The target is a YopX protein domain-containing protein from Bacteroidota.

Target sequence: MKIKITKIIDHGHNDERIVLDITEDTDIGEYLVMDTTYTVQGQVSNKVRHPYWFPDKKVKKNDHIVLYTKKGNESSTVNPNGSTSYFFYWGLNSNVWNNDGDCALLLHVDQWIHHRVTIKNKEK

Starting minibinder: NDNQAWLDDGYEQKKDGKYAHIFPMRRQGEYYVLLVVIDPKGDISVSVYAQDSKEDADEKAEELVKLYQ

Computed backbone of the complex, before any changes:
């Protein structure tokens, strides 16, 4: 993992958002975020929902990613220390982190499969 | 919209103690089916299947649902 979730901000509010920090140069298109819950045992439940799969974008160590649940337009700004903050928007119609036990799941894409095969040769 | 699934919950299947979540989706103008498998230990795998159209993605999602029935 070359990125990590550091916080969820304004959960249940219109500006609800998750912050991810870049720990090593990478392409964020290798990652996706989902919402889920913790079980009473403290494990991630099987109630995984709302996959957001980041677009292809090369980012550098110490950059920040902000993902809003609301609708908006992607943008970036240069931070005082010279790193960049990138803003993404899930475009959901409602909040996903409303209650205790709601959490964010950060996943790396393990396998890319392109299985479509076009057979151009036909028997006569 | 883009970078997200058509269905918030996707399709959920349980087979042999594993949970498979299947999400047809669009990303950067291309179509995919996202397969998220949670095993009994809680380990998660993520696979993506590239598709040529929305209809192909829906069809692939149905195929994966049947595989995990």
């Amino acid at each position: 993992m070359k990125i990590k979730i550091t916080k969820i901000i304004d959960h249940g509010h219109n500006d609800e958002r998750i912050v991810l920090d870049i720990t090593e140069d990478t392409d964020i298109g290798e990652y996706l975020v989902m919402d889920t819950t913790y079980t009473v045992q403290g494990q991630v439940s099987n109630k995984v929902r709302h996959p957001y799969w980041f677009p292809d974008k090369k980012v550098k160590k110490n950059d920040h990613i902000v993902l809003y649940t609301k609708k908006g337009n992607e943008s970036s700004t240069v931070n005082p220390n010279g790193s960049t903050s990138y803003f993404f928007y899930w475009g959901l119609n409602s909040n996903v982190w409303n209650n205790d036990g709601d959490c964010a799941l950060l996943l790396h894409v393990d396998q890319w499969i392109h299985h479509r095969v076009t057979i151009k040769n036909k028997e006569k | 919209n883009d970078n997200q699934a058509w269905l918030d919950d996707g399709y959920e299947q349980k087979k042999d103690g594993k949970y498979a979540h299947i999400f047809p989706m669009r990303r950067q103008g291309e179509y995919y089916v996202l397969l998220v498998v949670i095993d009994p230990k809680g380990d998660i795998s993520v696979s993506v299947y590239a598709q040529d159209s929305k209809e192909d993605a829906d069809e692939k999602a149905e195929e994966l649902v049947k595989l995990y029935q």

Every structure and effect described here comes from computational prediction, and none was measured.

## Round 1: R27V+V46A+D52T

The binder's Arg27 hydrogen-bonded to the target's Gly29 and Phe54 backbones, lay against Trp53 and Pro55, and formed a salt bridge with Asp56. Binder Val46 touched target Leu32, Leu107 and Val109, while binder Asp52 had no steady partner. The verdict on predicted binding was much worse than the start.

Val27 kept only target Trp53, Ala46 lost target Leu32 and Val109, and Thr52 reached target Arg116. Shortening two interface side chains probably did the damage, though their shares cannot be separated.

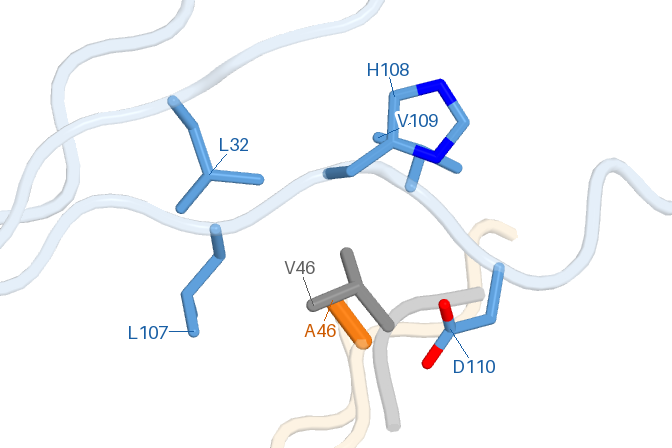
V46A beside target Leu32, Leu107 and Val109, with the old side chain gray, the new one orange and target residues blue. In every panel, a dashed line is a polar contact in that particular model; the text goes by what most predictions agree on, which may be fewer bonds.

## Round 2: H21N

Binder His21 touched target Val48 and hydrogen-bonded to the target's Asn46 backbone. The substitution was flagged as possibly neutral for predicted affinity. Asn21 kept the packing without the bond, suggesting that bond mattered little.

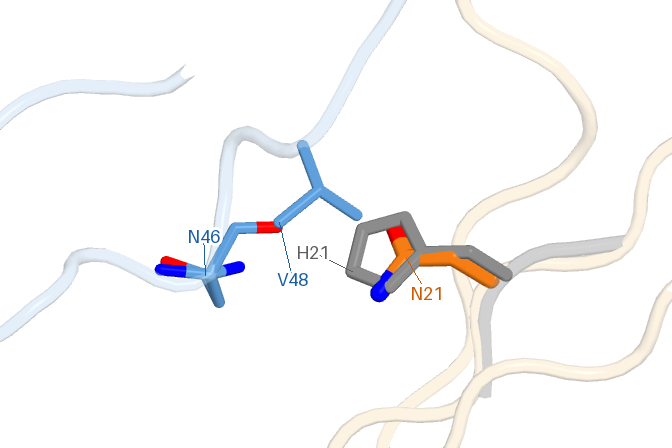
H21N beside target Asn46 and Val48.

## Round 3: D52F

Binder Asp52 sat in a loop without lasting target contact. Against the current lead, still the starting design, predicted binding was about equivalent. Phe52 met target Val117, apparently too peripheral a contact to help.

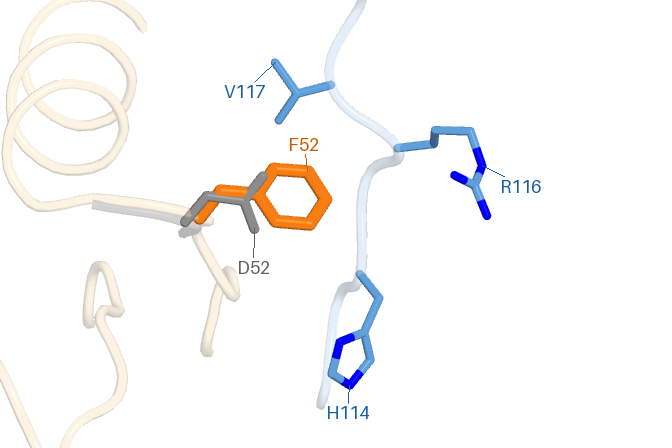
D52F near target His114, Arg116 and Val117.

## Round 4: R27H

Arg27, on the binder's third strand, reached target Gly29 and the stretch from Trp53 to Asp56. Predicted binding improved, and this design became the current lead.

His27 retained the target Trp53 packing and Phe54 backbone bond, and binder Val36 gained target Leu107. The salt bridge seemed dispensable, and a compact ring may hold the remaining contacts with less loss of flexibility.

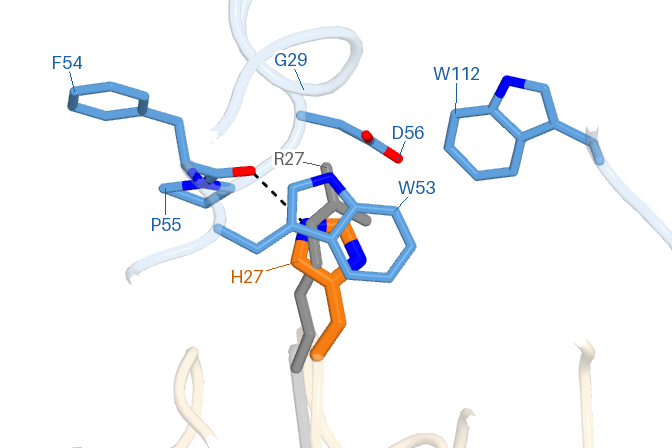
R27H beside target Trp53, Phe54 and Asp56.

## Round 5: A5F+V48H+A50S

Binder Ala5 touched target Pro51. On the binder's fifth strand, Val48 nestled among target Trp53, Val109 and Trp112, and both it and Ala50 paired with the target's backbone. The prediction flagged a possible large affinity loss.

The pose shifted, and His48 and Ser50 lost the pairing, although Phe5 still touched target Pro51. A polar ring may fit that hydrophobic site poorly, but no substitution was isolated.

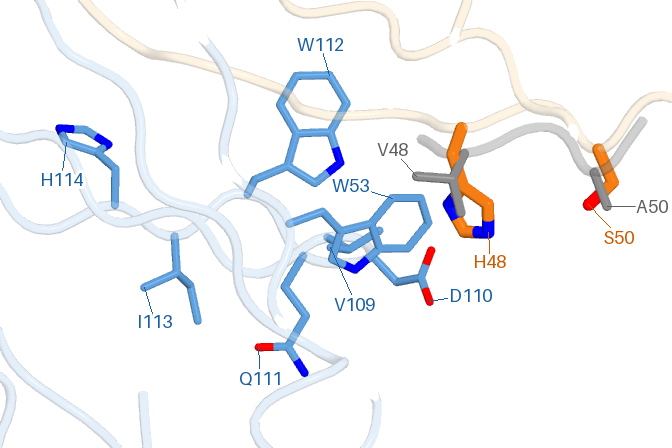
V48H+A50S near target Trp53, Val109, Trp112 and Ile113.

## Round 6: Q4Y+D8Q+D52M

Binder Gln4 bonded to the target's Trp90 backbone, Asp8 paired with target His50, and Asp52 grazed target Arg116. Compared with the current lead, predicted binding was weaker.

Gln8 preserved its backbone pairing, but Tyr4 and Met52 found no stable partners, and binder Asn3 lost its pairing with target Trp53. Loosening of the binder's first strand is a plausible cause.

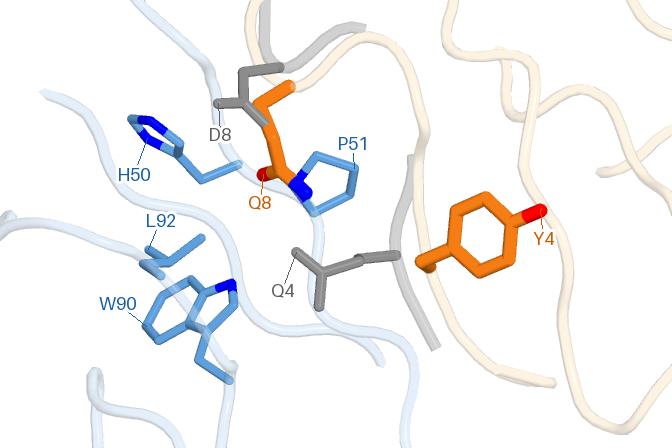
Q4Y+D8Q with target His50, Pro51, Trp90 and Leu92.

## Round 7: V48P

Besides its hydrophobic packing, binder Val48 made backbone hydrogen bonds with target Gln111 and Ile113. Predicted binding held roughly steady.

Proline, which has no amide hydrogen, lost both bonds yet still lay against target Trp53 and Val109. Nonpolar packing may matter more than strand pairing at this position.

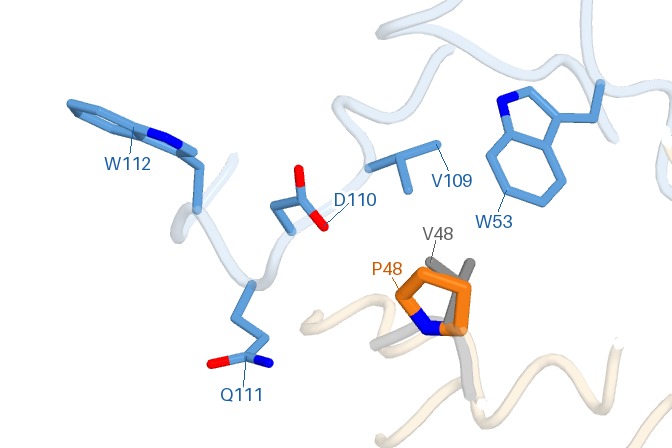
V48P among target Trp53, Val109 and Trp112.

## Round 8: N3S+F23M+D52F

Binder Asn3 touched target Tyr52 and paired with target Trp53, Phe23 covered target Met34 and Pro51, and Asp52 brushed target Arg116. A possible steep drop in predicted affinity was flagged.

Met23 kept both partners and Phe52 met target Lys120. Ser3 still bonded to target Trp53, but the backbone pairing went, as did contacts from binder Gln4, Ala5 and Asp8. The N-terminal segment had probably loosened.

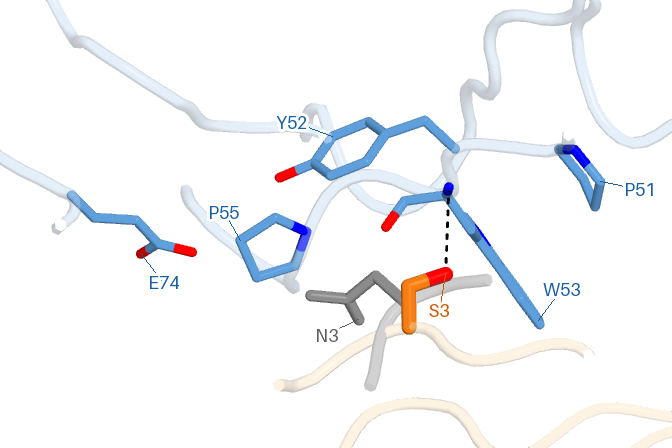
N3S near target Pro51, Tyr52 and Trp53.

## Round 9: D8Q+E12V+H27R

Binder Asp8 paired with target His50, Glu12 skimmed target Asn46, and His27 engaged target Trp53 and Phe54. Modelled binding came out about level with the current lead, which was retained.

Gln8 kept its pairing, Val12 made no steady contact, and Arg27 recovered its original network. Given round 4, arginine might have been expected to hurt, so the other substitutions may have compensated, though the contacts do not show how.

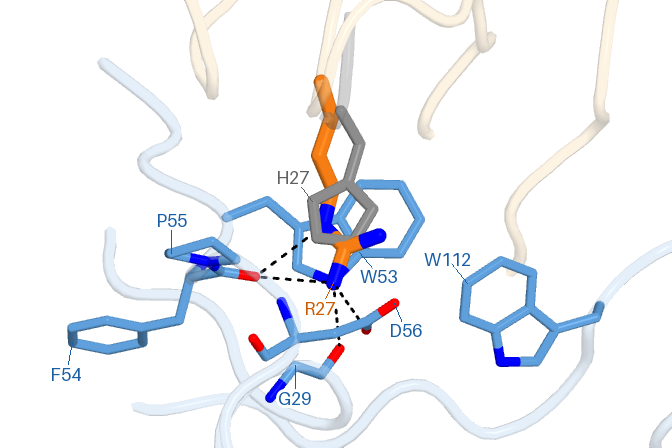
H27R beside target Gly29, Trp53, Phe54 and Asp56.

## Round 10: H27Y

Binder His27 rested on target Trp53 and bonded to the target's Phe54 backbone. Predicted binding worsened sharply.

Tyr27 kept those interactions and added others with target Pro55 and Asp56, while binder Asn3 left target Tyr52. The contacts do not readily explain so large a loss, and neither does length, since arginine was tolerated.

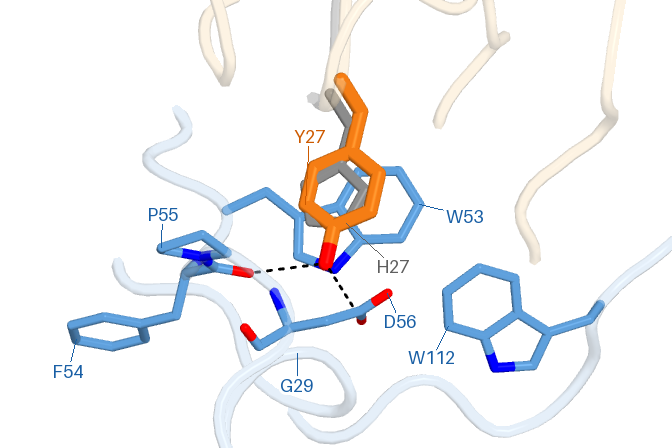
H27Y beside target Trp53, Phe54, Pro55 and Asp56.

## Round 11: N3W+V46R+V48W

Binder Asn3 paired with target Trp53, while the two binder valines covered the target's Trp53, Leu107, Val109 and Trp112. The flag was for a possible major loss of predicted affinity.

No reliable pose emerged, so new contacts could not be assigned. The bulky replacements probably overfilled closely packed sites.

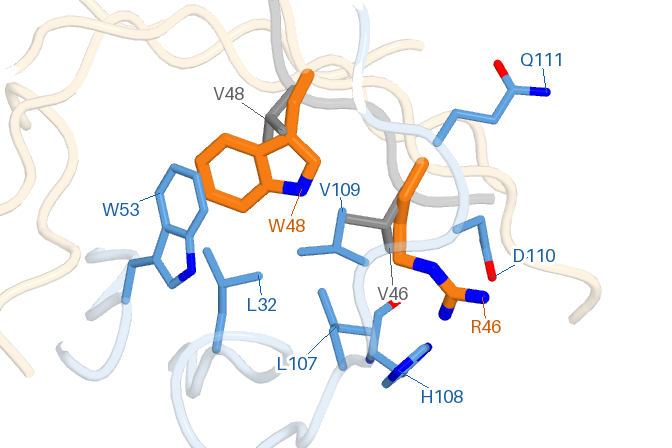
V46R+V48W laid onto the earlier design's pose, near target Trp53, Leu107 and Val109.

## Round 12: A5M+F23W+L34W

Binder Ala5, Phe23 and Leu34 surrounded target Pro51, with Phe23 also touching target Met34 and Leu34 target Leu32. Relative to the current lead, computed binding was far weaker.

Met5 lost contact, Trp23 kept only target Pro51, and Trp34 lay against target Leu32 and Trp53. The binder's first strand also lost hydrogen bonds, suggesting that the added bulk pushed it aside.

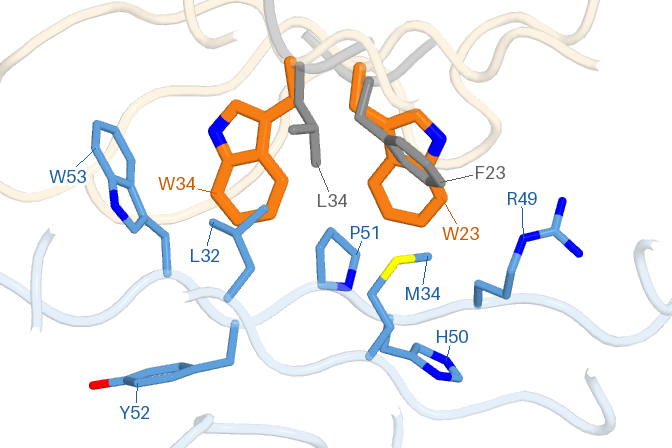
F23W+L34W with target Leu32, Met34, Pro51 and Trp53.

## Round 13: Q4R+E12L+Y19H

Binder Gln4 touched target Trp90 and bonded to its backbone. Binder Tyr19 leaned on target Asn46, which Glu12 only grazed. The verdict was improved predicted binding, and all three substitutions joined R27H in the current lead.

Arg4 bonded to the target's Trp90 and Gly91 backbones and lay along Trp90 and Leu92. Binder Leu12 now pressed against target Asn46 as His19 receded. Arginine's long stem and hydrogen-bond donors plausibly suit this loop, but the gain belongs to the combination.

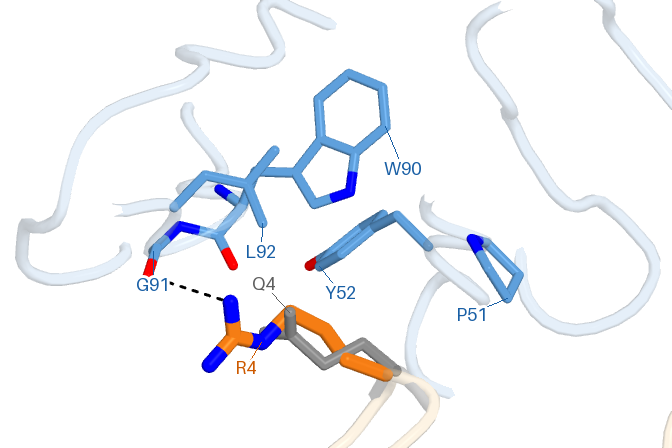
Q4R beside target Trp90, Gly91 and Leu92.

## Round 14: R4F+K14R+F23L

Binder Arg4 held the target's Trp90 loop, Lys14 brushed target Asn46, and Phe23 covered target Met34, Arg49 and Pro51. The prediction flagged a possible large fall in affinity.

In a shifted pose, Phe4 and Arg14 had no steady partners and Leu23 retained only target Met34. Losing arginine's donors and the central aromatic ring probably weakened two anchors at once.

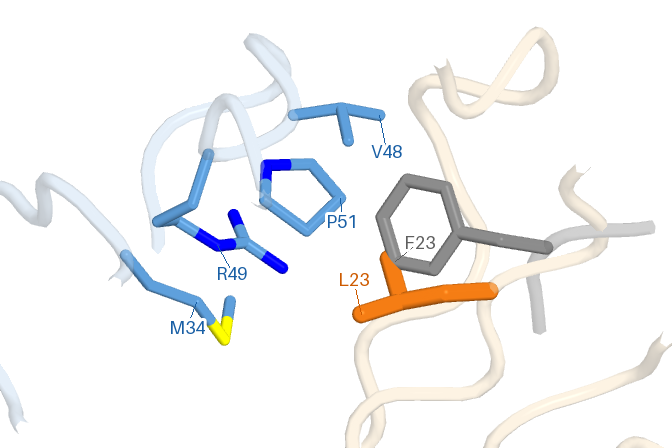
F23L near target Met34, Arg49 and Pro51.

## Round 15: D9Y

Asp9, in a binder loop, made only glancing contact with target Val48 and Arg49. Against the current lead, predicted binding was much weaker.

Tyr9 found no stable partner, the pose moved, and binder Asp8 came away from target His50. Aspartate may support the loop's shape or complement the nearby arginine's charge.

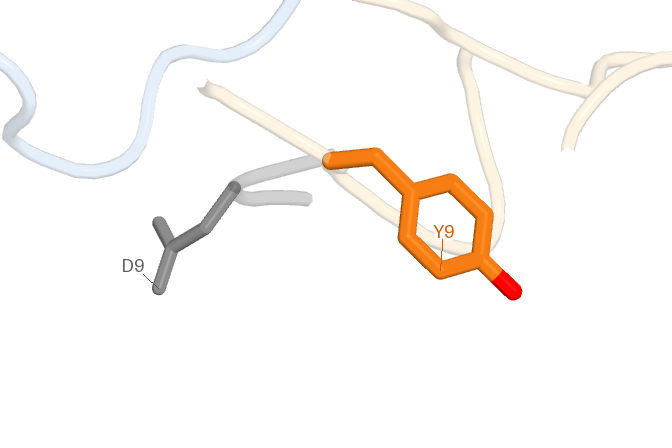
D9Y with the old binder laid onto the new pose and no target residue close enough to draw.

## Round 16: M25Y+V46R+E59W

Binder Met25 touched target Pro51 and Trp53, Val46 touched target Leu107 and Val109, and Glu59, in the helix, formed a salt bridge with target Lys122. Predicted binding worsened greatly.

The binder could not be placed with confidence. This also happened with V46R in round 11, hinting that the hydrophobic site resists a long, charged side chain, though it was never tested alone.

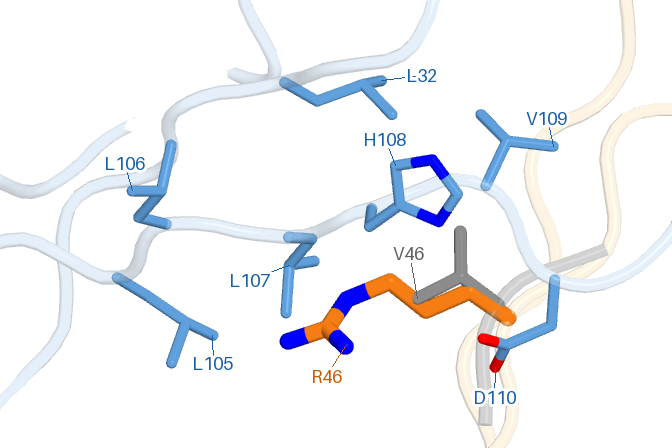
V46R laid onto the earlier design's pose, near target Leu32, Leu107 and Val109.

## Round 17: N3T

Binder Asn3 lay against target Tyr52 and paired backbone to backbone with target Trp53. The substitution was flagged for a possible loss of predicted affinity.

Thr3 touched both residues and still bonded to the target's Trp53 backbone, but the main-chain pairing disappeared, as it had with serine. Asparagine may better support that geometry.

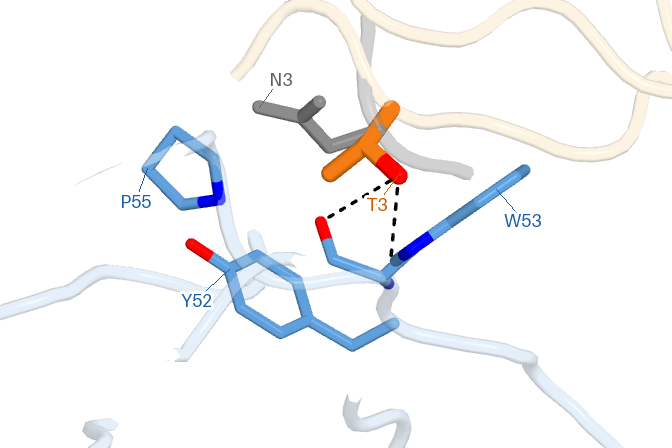
N3T beside target Tyr52, Trp53 and Pro55.

## The resulting design

The best design came from round 13 and carried Q4R+E12L+Y19H+R27H. Its interface was confidently modelled, and its predicted binding was far better than the start's.

Final sequence: NDNRAWLDDGYLQKKDGKHAHIFPMRHQGEYYVLLVVIDPKGDISVSVYAQDSKEDADEKAEELVKLYQ

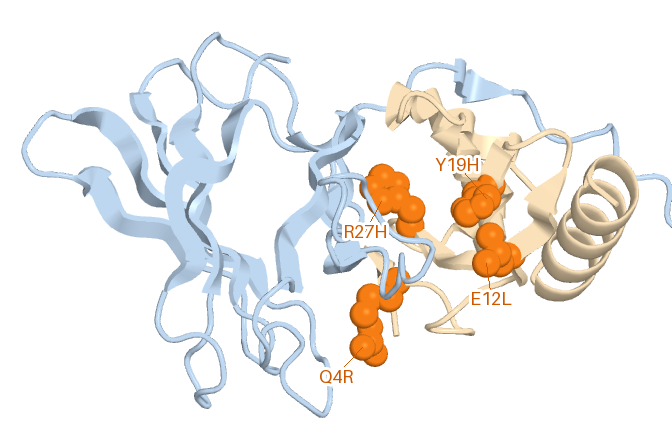
The final complex, with the target pale blue, the binder pale orange and side chains that differ from the start as orange spheres.

The predictions favored a binder sheet with closely fitted nonpolar side chains. Binder Phe23, Met25 and Leu34 covered the patch around target Pro51, while binder Val46 and Val48 packed around target Val109 and paired with the target's backbone between Asp110 and Ile113. Proline was tolerated at binder position 48, but combinations that put bulk or charge into this core, or trimmed it, fared badly.

Around the core, they favored hydrogen bonds to the target's backbone: binder Asn3 to target Trp53, Arg4 to target Trp90 and Gly91, aspartate or glutamine at position 8 to target His50, and His27 to target Phe54. They argued against threonine at binder position 3, tyrosine at 9 or 27, and changes that unseat the N-terminal segment. Extra contacts alone, as Tyr27 and Phe52 showed, did not ensure better predicted binding.